A nanobody on a greasy strand between two lysines

The target is an inorganic diphosphatase from Candidatus Altarchaeota, and the sequence used here may be only one domain of it. The binder is a nanobody, a single antibody domain that makes most of its contacts through three loops, CDR1, CDR2 and CDR3.

The site sets a mixed chemical problem. Its middle is hydrophobic, with V9, F22, I26 and F27 lying on strands. Charge surrounds that middle: K45 and K65 are positive, E69 is negative. The loop residues N24 and G25 sit at one edge, and the backbone at G25, F27 and Q66 can form hydrogen bonds. A binder has to cover the greasy part, answer the lysines and stay clear of the glutamate's charge, all with a few short loops.

Every structure and every outcome below is a computer prediction; nothing has been measured. Residues are numbered sequentially along each chain.

Target sequence: MLLSYMLVVVETPRGSLSKFAFKNGIFEVEYRTPFPSFFNYGFVKNTRGADGMPEDAIVLGKTLKQGSEVEVQEVGTVYFIDDGLVDDKMITSLDGRVTFMDRVMITVFFTAYMVFKTVHYYIEEDRVVRCRYHGFSLKAGI

Starting nanobody: QVQLVESGGGLVQPGRSLRLSCAASGYDISDSLVAWYRQAPGKQRELVASILGGDLPYYADSVKGRFTISRDNGKNTVYLQMNSLKPEDTAVYYCNVYAEDYWGQGTQVTVSS

Computed backbone of the complex, before any changes:
């Protein structure tokens, strides 16, 4: 059986207080947060989401270097609404495992992130918007 | 100790080609963002091209279609093939490994009649 490999480019390492995006050939700071990222965050190479951009992903486990390409396994989905629009995140890990602590950290982080994004839009853009975390699911039998 | 060594610069006539090399030692660049920047006298340093992983290149508008960035991980080296050179391409070209913020010493490219 040939295995399909999924590659994530790390934009924001776990522990970062800055959210980065890969734009124009480099990593640019999109915004700063009052709390560190609980996960490595990036995009899945060779994918296109509904907005035409690569799919967003978090990578569970140890801190990874910004700009690294890492081979991952998809293990679930975070359901999120950003400014009324679907903004789901793929959950990935290097070994296909998800620990109990990972589950706790996903819930804590994305609940805090929902609040942060709402405040961010209000302060930075003078807008009252709807940002909501709707939980996550884990795949079985990938 | 990490070192980046640029080479391949020189004086050439307009319309000719040069190939720049950025050889890394002490650090495996195979899964890193590597970029070529250039700085002409009296101007700010500008991004020319970058490559992330083995196959995700980026080019500044001023060099698209003329320059090609590539990577040889077996030699831990990134290349910039510069074709159809113009006087406006005259600059010192620098190699950068973004995640570690390592820079080479630069190599001069001069395009003149």
């Amino acid at each position: 059986m040939l295995l399909s490999y999924m590659l994530v480019v790390v934009e924001t390492p776990r522990g970062s207080l800055s959210k980065f995006a890969f734009k124009n050939g480099i990593f640019e700071v999109e915004y700063r947060t009052p709390f560190p990222s609980f996960f490595n965050y990036g995009f899945v190479k060779n994918t296109r989401g509904a907005d035409g951009m690569p799919e967003d992903a978090i990578v569970l486990g140890k801190t990874l270097k910004q700009g690294s390409e890492v081979e991952v396994q998809e293990v679930g989905t975070v359901y999120f609404i950003d400014d009324g629009l679907v903004d789901d995140k793929m959950i990935t890990s290097l070994d296909g495992r998800v620990t109990f602590m990972d589950r706790v950290m996903i819930t804590v982080f994305f609940t805090a992130y929902m609040v942060f994004k709402t405040v961010h839009y209000y302060i930075e853009e003078d807008r009252v918007v709807r940002c909501r975390y709707h939980g996550f699911s884990l795949k079985a039998g990938i | 100790q990490v070192q980046l060594v640029e080479s391949g610069g020189g004086l050439v006539q307009p319309g000719r080609s040069l190939r720049l090399s950025c050889a890394a030692s002490g650090y495996d660049i195979s899964d890193s963002l590597v970029a070529w920047y250039r700085q002409a006298p009296g101007k700010q340093r500008e991004l020319v091209a970058s490559i992330l992983g083995g196959d995700l290149p980026y080019y500044a508008d001023s060099v698209k279609g003329r320059f090609t960035i590539s990577r040889d991980n077996g030699k831990n080296t990134v290349y910039l093939q510069m074709n159809s050179l113009k006087p406006e391409d005259t600059a010192v070209y620098y190699c950068n490994v973004y995640a570690e913020d390592y820079w080479g010493q630069g190599t001069q490219v001069t395009v003149s009649s």

At the start, L33 in CDR1 and L52 and L56 in CDR2 cover the hydrophobic middle, helped by L47 from the framework. D55 pairs with K45 but also lies near E69. Y27 and E100 reach K65, S50 bonds to the backbone of G25, Y58 covers N24 and G25, and Y98 in CDR3 lies on F27 and Q66. This is the first reference, and each variant is compared with the best design so far.

The first mutation is Y58V, in CDR2. If it is made, the binder is predicted to bind the target worse. In the reference, Y58 rests its ring on the target's N24 and G25. With valine, the model no longer settles on a trustworthy placement, so there are no new contacts to read. A likely reason is size: valine is much smaller than tyrosine and has no ring to cover that edge. The reference stays as it is.

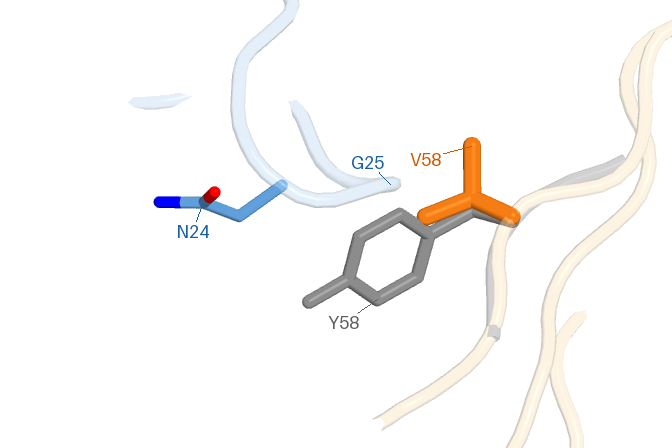
Y58V laid onto the earlier design's pose, with the old side chain in gray, the new one in orange and the target's N24 and G25 in blue. Dashes in these pictures mark polar contacts in a single prediction; some don't hold up in repeat predictions, and the text doesn't count them.

Next comes A99Q, in CDR3, evaluated for its effect on binding to the target; the predicted call is favorable. A99 only grazes the target's Q66. Q99 lies against Q66 and its side chain hydrogen-bonds to that residue's backbone. Elsewhere, L33 picks up I26 while L52 lets go of V9. The gain plausibly comes from the polar amide, which can bond where alanine's methyl cannot. Because the mutation is made alone, the credit is its own, and A99Q joins the reference.

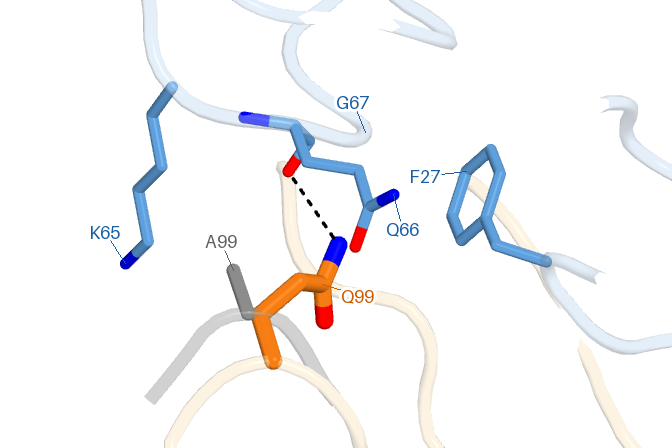
A99Q beside the target's F27, K65, Q66 and G67.

D31G in CDR1 and Y98Q in CDR3 are made together. The variant should bind the target more tightly than the reference, according to the prediction. D31 sits close to the target's E69, negative beside negative; G31 has no side chain and merely brushes G67. At position 98, glutamine keeps what tyrosine had, namely contact with I26 and F27 and a hydrogen bond to the backbone of F27. Y27 loses its bond to K65 along the way. Relief of the repulsion near E69 may explain the gain, but the two mutations are never separated. Both are carried forward.

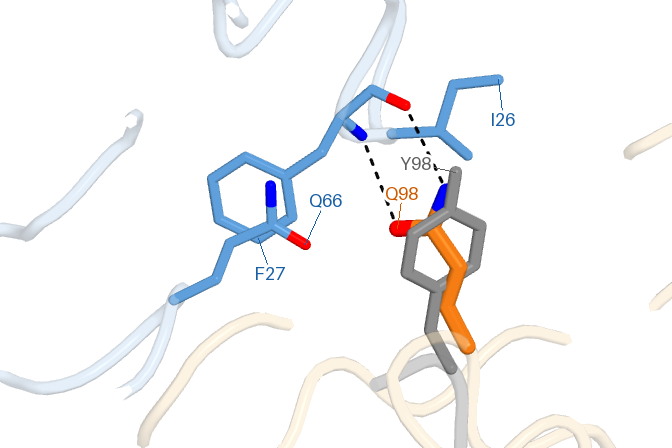
Y98Q beside the target's I26, F27 and Q66.

L52N changes the middle of CDR2. After this mutation, the binder likely binds much more loosely, by the same kind of prediction. L52 lies on the target's F22, F27 and G67, at the heart of the hydrophobic patch. With asparagine in its place, the modelled complex loses any dependable arrangement. The inference is simple: a polar amide is a poor substitute for a greasy side chain between two phenylalanines. This is a single change, so the loss belongs to position 52, and L52 stays in the reference.

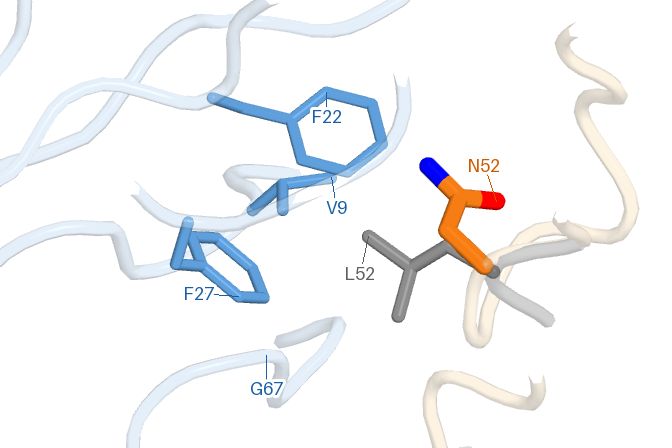
L52N laid onto the earlier design's pose, near the target's V9, F22, F27 and G67.

L33Y in CDR1 is paired with Q99I in CDR3. In silico, the variant's affinity declines sharply relative to the reference. L33 covers the target's F22, I26 and F27, and Q99 holds the backbone of Q66. In the variant, neither new residue can be placed with confidence. Isoleucine's side chain cannot form the hydrogen bond that glutamine makes, which may account for part of the loss, but how much belongs to L33Y is unknown. The reference is unchanged.

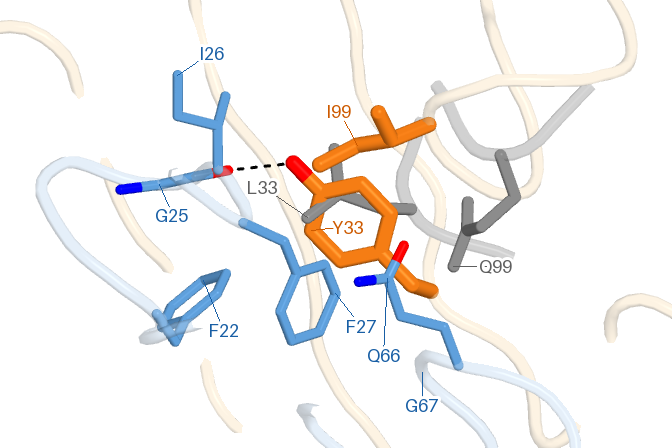
L33Y and Q99I, with the target's F22, G25, I26, F27, Q66 and G67.

Four mutations arrive together here: S32D in CDR1, and G54D, L56I and P57I in CDR2. Assuming the binder acquires them, the complex with the target is predicted to be more stable. S32 has no lasting contact, whereas D32 forms a salt bridge with K65. L56 touches K45, and I56 touches both K45 and F22. Positions 54 and 57 make no steady contact before or after. Y27 also regains its hydrogen bond to K65. The new opposite-charge pair is a reasonable explanation, though the credit can't be divided among the four. All of them enter the reference.

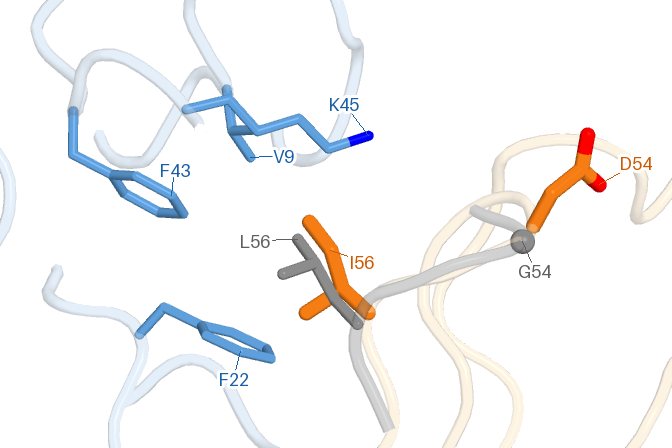
L56I and G54D, near the target's V9, F22, F43 and K45.

Another set of four is Y27T and L33F in CDR1, with S50D and I56V in CDR2. If these are made, the binder is predicted to bind the target far worse. In the reference, Y27 bonds to K65, L33 covers I26 and F27, S50 bonds to the backbone of G25, and I56 rests on F22 and K45. The model can't say with any assurance where the replacements go. Altering four contact residues at once probably disturbs several anchors, but nothing here shows which change does the most harm. None is kept.

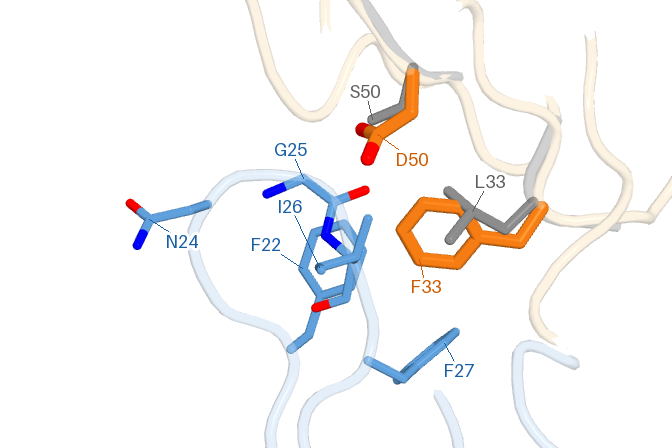
L33F and S50D laid onto the earlier design's pose, near the target's F22, N24, G25, I26 and F27.

G31Y in CDR1 and L52F in CDR2 were evaluated as a pair for their effect on binding to the target, and the predicted call is strongly unfavorable. This time the complex can be read. G31 brushes G67, while Y31 finds no stable partner. F52 keeps L52's contacts with F22, F27 and G67 and even adds V9. D55 moves away from E69, which ought to help, but Q99 loses its hydrogen bond to the backbone of Q66. That lost bond may contribute, yet the contacts alone don't explain so large a drop. The reference holds.

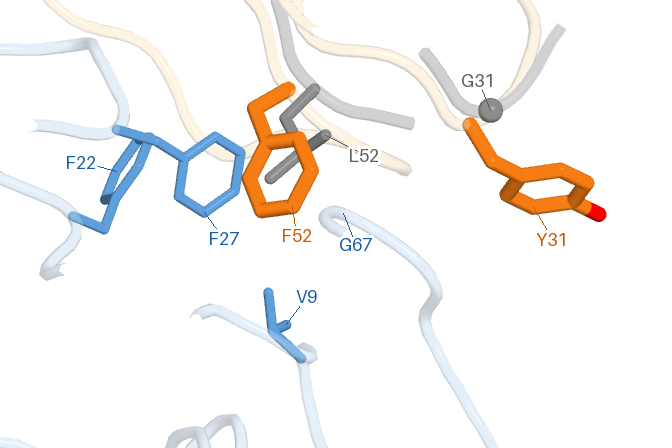
L52F and G31Y, near the target's V9, F22, F27 and G67.

The next variant carries D32W in CDR1, D55Y in CDR2, and Q98W and E100Q in CDR3. It should bind the target much less tightly than the reference, again as a prediction. D32 is in a salt bridge with K65 and D55 in one with K45, while Q98 touches F27 and bonds to its backbone. E100 by now hardly reaches K65. The variant gives no reliable view of the new side chains. Three negative charges vanish from a binder facing two lysines, which is a plausible cause, although Q98W may matter too. The reference keeps all four original residues.

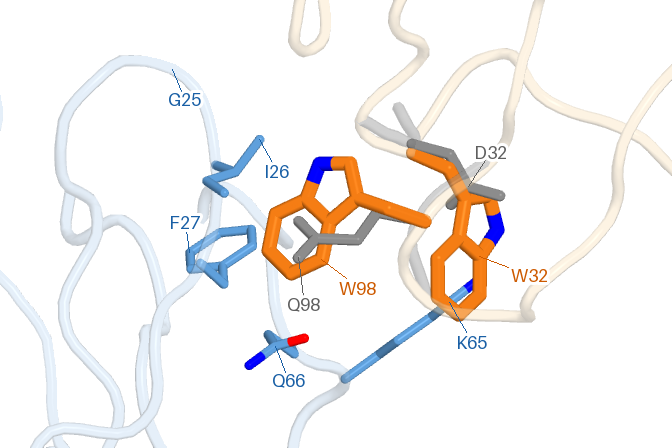
Q98W and D32W laid onto the earlier design's pose, near the target's G25, I26, F27, K65 and Q66.

L52F and D55F both fall in CDR2. After these mutations, the binder likely binds far more loosely, the model predicts. L52 covers F22, F27 and G67, while D55 pairs with K45 and tolerates E69 close by. The computed complex is too uncertain to show what either phenylalanine does. D55F removes the charge that answers K45, a probable cost, but L52F comes with it and the two can't be told apart. Neither is adopted.

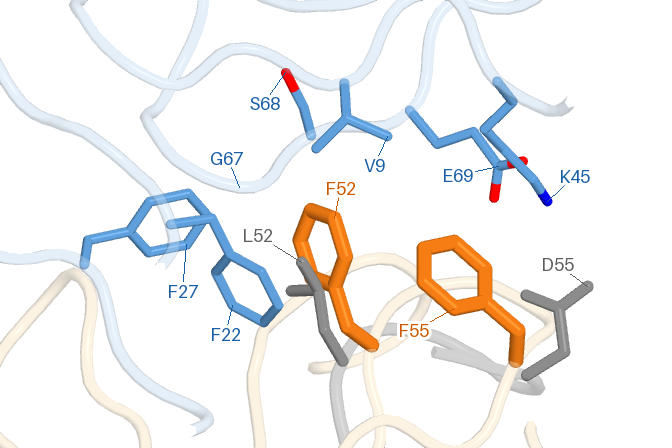
L52F and D55F, near the target's V9, F22, F27, K45, G67, S68 and E69.

L33E is a single change in CDR1. In silico, the variant's affinity falls steeply relative to the reference. L33 lies on the target's I26 and F27, and once glutamate replaces it, no credible pose emerges. A negative charge is presumably costly against a hydrophobic surface, where leucine is at home. With nothing else altered, the loss can be assigned to this position. L33 remains.

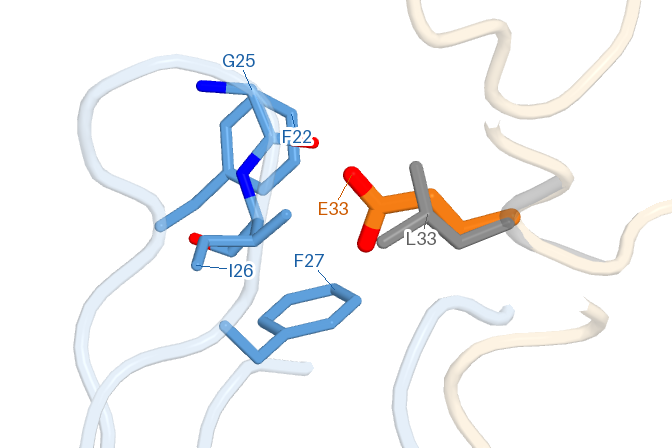
L33E laid onto the earlier design's pose, near the target's F22, G25, I26 and F27.

D32W in CDR1 is combined with S50Q in CDR2. Assuming the binder acquires both, the complex with the target is predicted to be much less stable. D32 forms the salt bridge with K65, and S50 uses its small side chain to bond to the backbone of G25. Neither replacement has a position worth trusting. Tryptophan is neutral and can't replace the charge pairing with K65, a likely part of the loss; the share due to S50Q is open. The reference does not change.

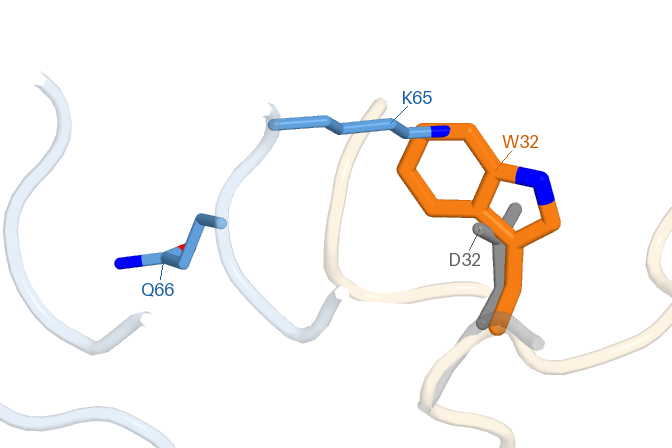
D32W laid onto the earlier design's pose, near the target's K65 and Q66.

Y27K in CDR1 is joined by D55Y in CDR2. If both are made, the binder is predicted to bind the target worse. Y27 bonds to K65; K27 instead puts a second positive charge beside it. Y55 gives up the salt bridge with K45, and in return lies on E69 and bonds to the backbone of G67. Meanwhile L52 loses F22 and I56 loses K45. Repulsion between the two lysines is one likely factor, but the effects of the two mutations remain entangled. Both are dropped.

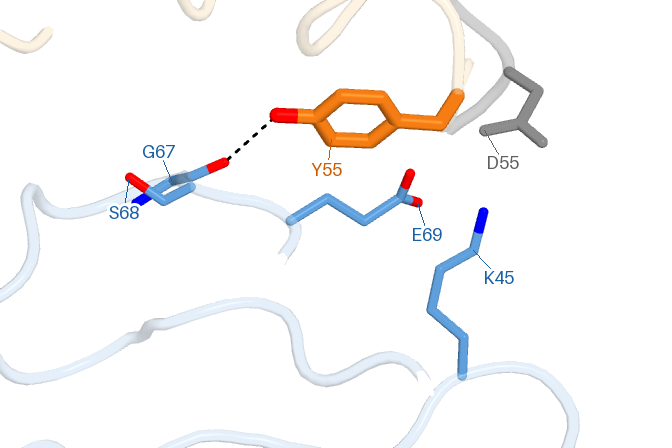
D55Y, near the target's K45, G67, S68 and E69.

Y27W and G31S in CDR1, D55N in CDR2 and Q98S in CDR3 were evaluated together for their effect on binding to the target, and the predicted call is unfavorable. W27 barely reaches K65, where Y27 has a hydrogen bond. S31 grazes G67 just as G31 does. N55 still bonds to K45, but without a charge. S98 loses touch with F27; Q99 shifts over to cover I26 and F27 and bonds to the backbone of F27, abandoning that of Q66. Weaker pairing with K45 may be part of the story, though no single mutation can be blamed. The reference stands.

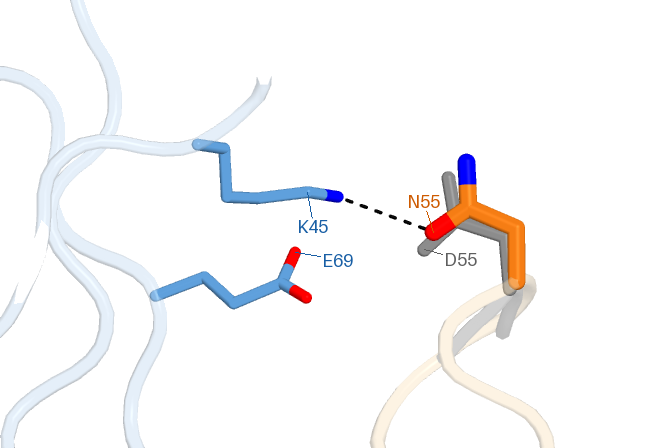
D55N, near the target's K45 and E69.

G31R and L33F in CDR1 go with S50A and Y58L in CDR2. This variant should bind the target far less tightly than the reference, as predicted. G31 brushes G67, L33 covers I26 and F27, S50 bonds to the backbone of G25, and Y58 lies on N24 and G25. The model offers no firm placement for the new residues. Alanine's side chain can't make serine's hydrogen bond, one probable loss among several that can't be ranked. The reference is kept.

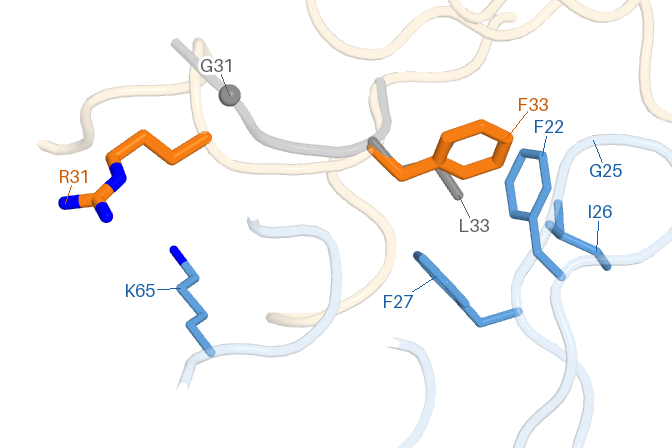
L33F and G31R laid onto the earlier design's pose, near the target's F22, G25, I26, F27 and K65.

The best design is therefore the one that took up A99Q, then D31G with Y98Q, then S32D, G54D, L56I and P57I. It is predicted to bind far better than the starting nanobody, and its modelled interface carries moderate confidence.

Best design: QVQLVESGGGLVQPGRSLRLSCAASGYDISGDLVAWYRQAPGKQRELVASILGDDIIYYADSVKGRFTISRDNGKNTVYLQMNSLKPEDTAVYYCNVQQEDYWGQGTQVTVSS

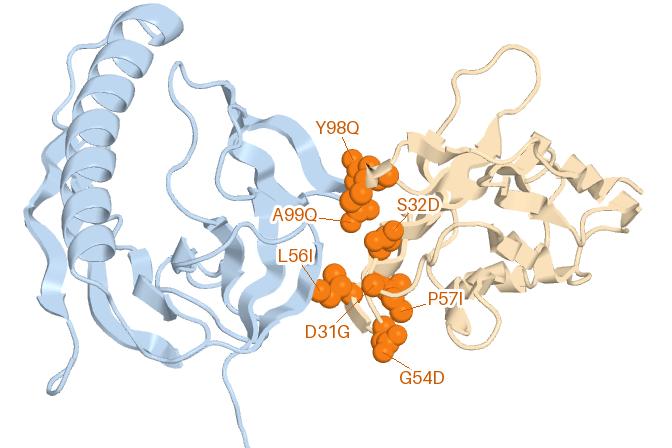
The whole final complex, with the target in pale blue, the binder in pale orange and the side chains that differ from the start as orange spheres.

What does this target want from a binder? The predictions favor leucine at 33 and 52, over the target's F22, I26 and F27. The single changes L33E and L52N argue against charge and polarity there. Aromatic replacements at both positions also fare badly, but always in company, so that lesson is softer. Y58 should keep its ring over N24 and G25, since valine alone is worse.

Around the greasy middle, the predictions favor negative side chains facing the lysines: D55 toward K45 and D32 toward K65. Every variant that loses either charge does worse, though always with other mutations present. Y27 is best kept as a hydrogen-bonding partner for K65, with the same caveat. Near E69, a small neutral residue at 31 looks preferable to aspartate, though D31G was only tested alongside Y98Q.

Short polar side chains suit the exposed backbone: S50 at G25, Q98 at F27 and Q99 at Q66. Only the benefit of A99Q is isolated. Isoleucine at 56 is a reasonable choice over F22 and K45, but its own contribution is unproven, as are those of D54 and I57, which touch nothing steadily. Above all, the predictions advise against putting charge or polar groups into the hydrophobic center, and against giving up the negative charges that face the lysines.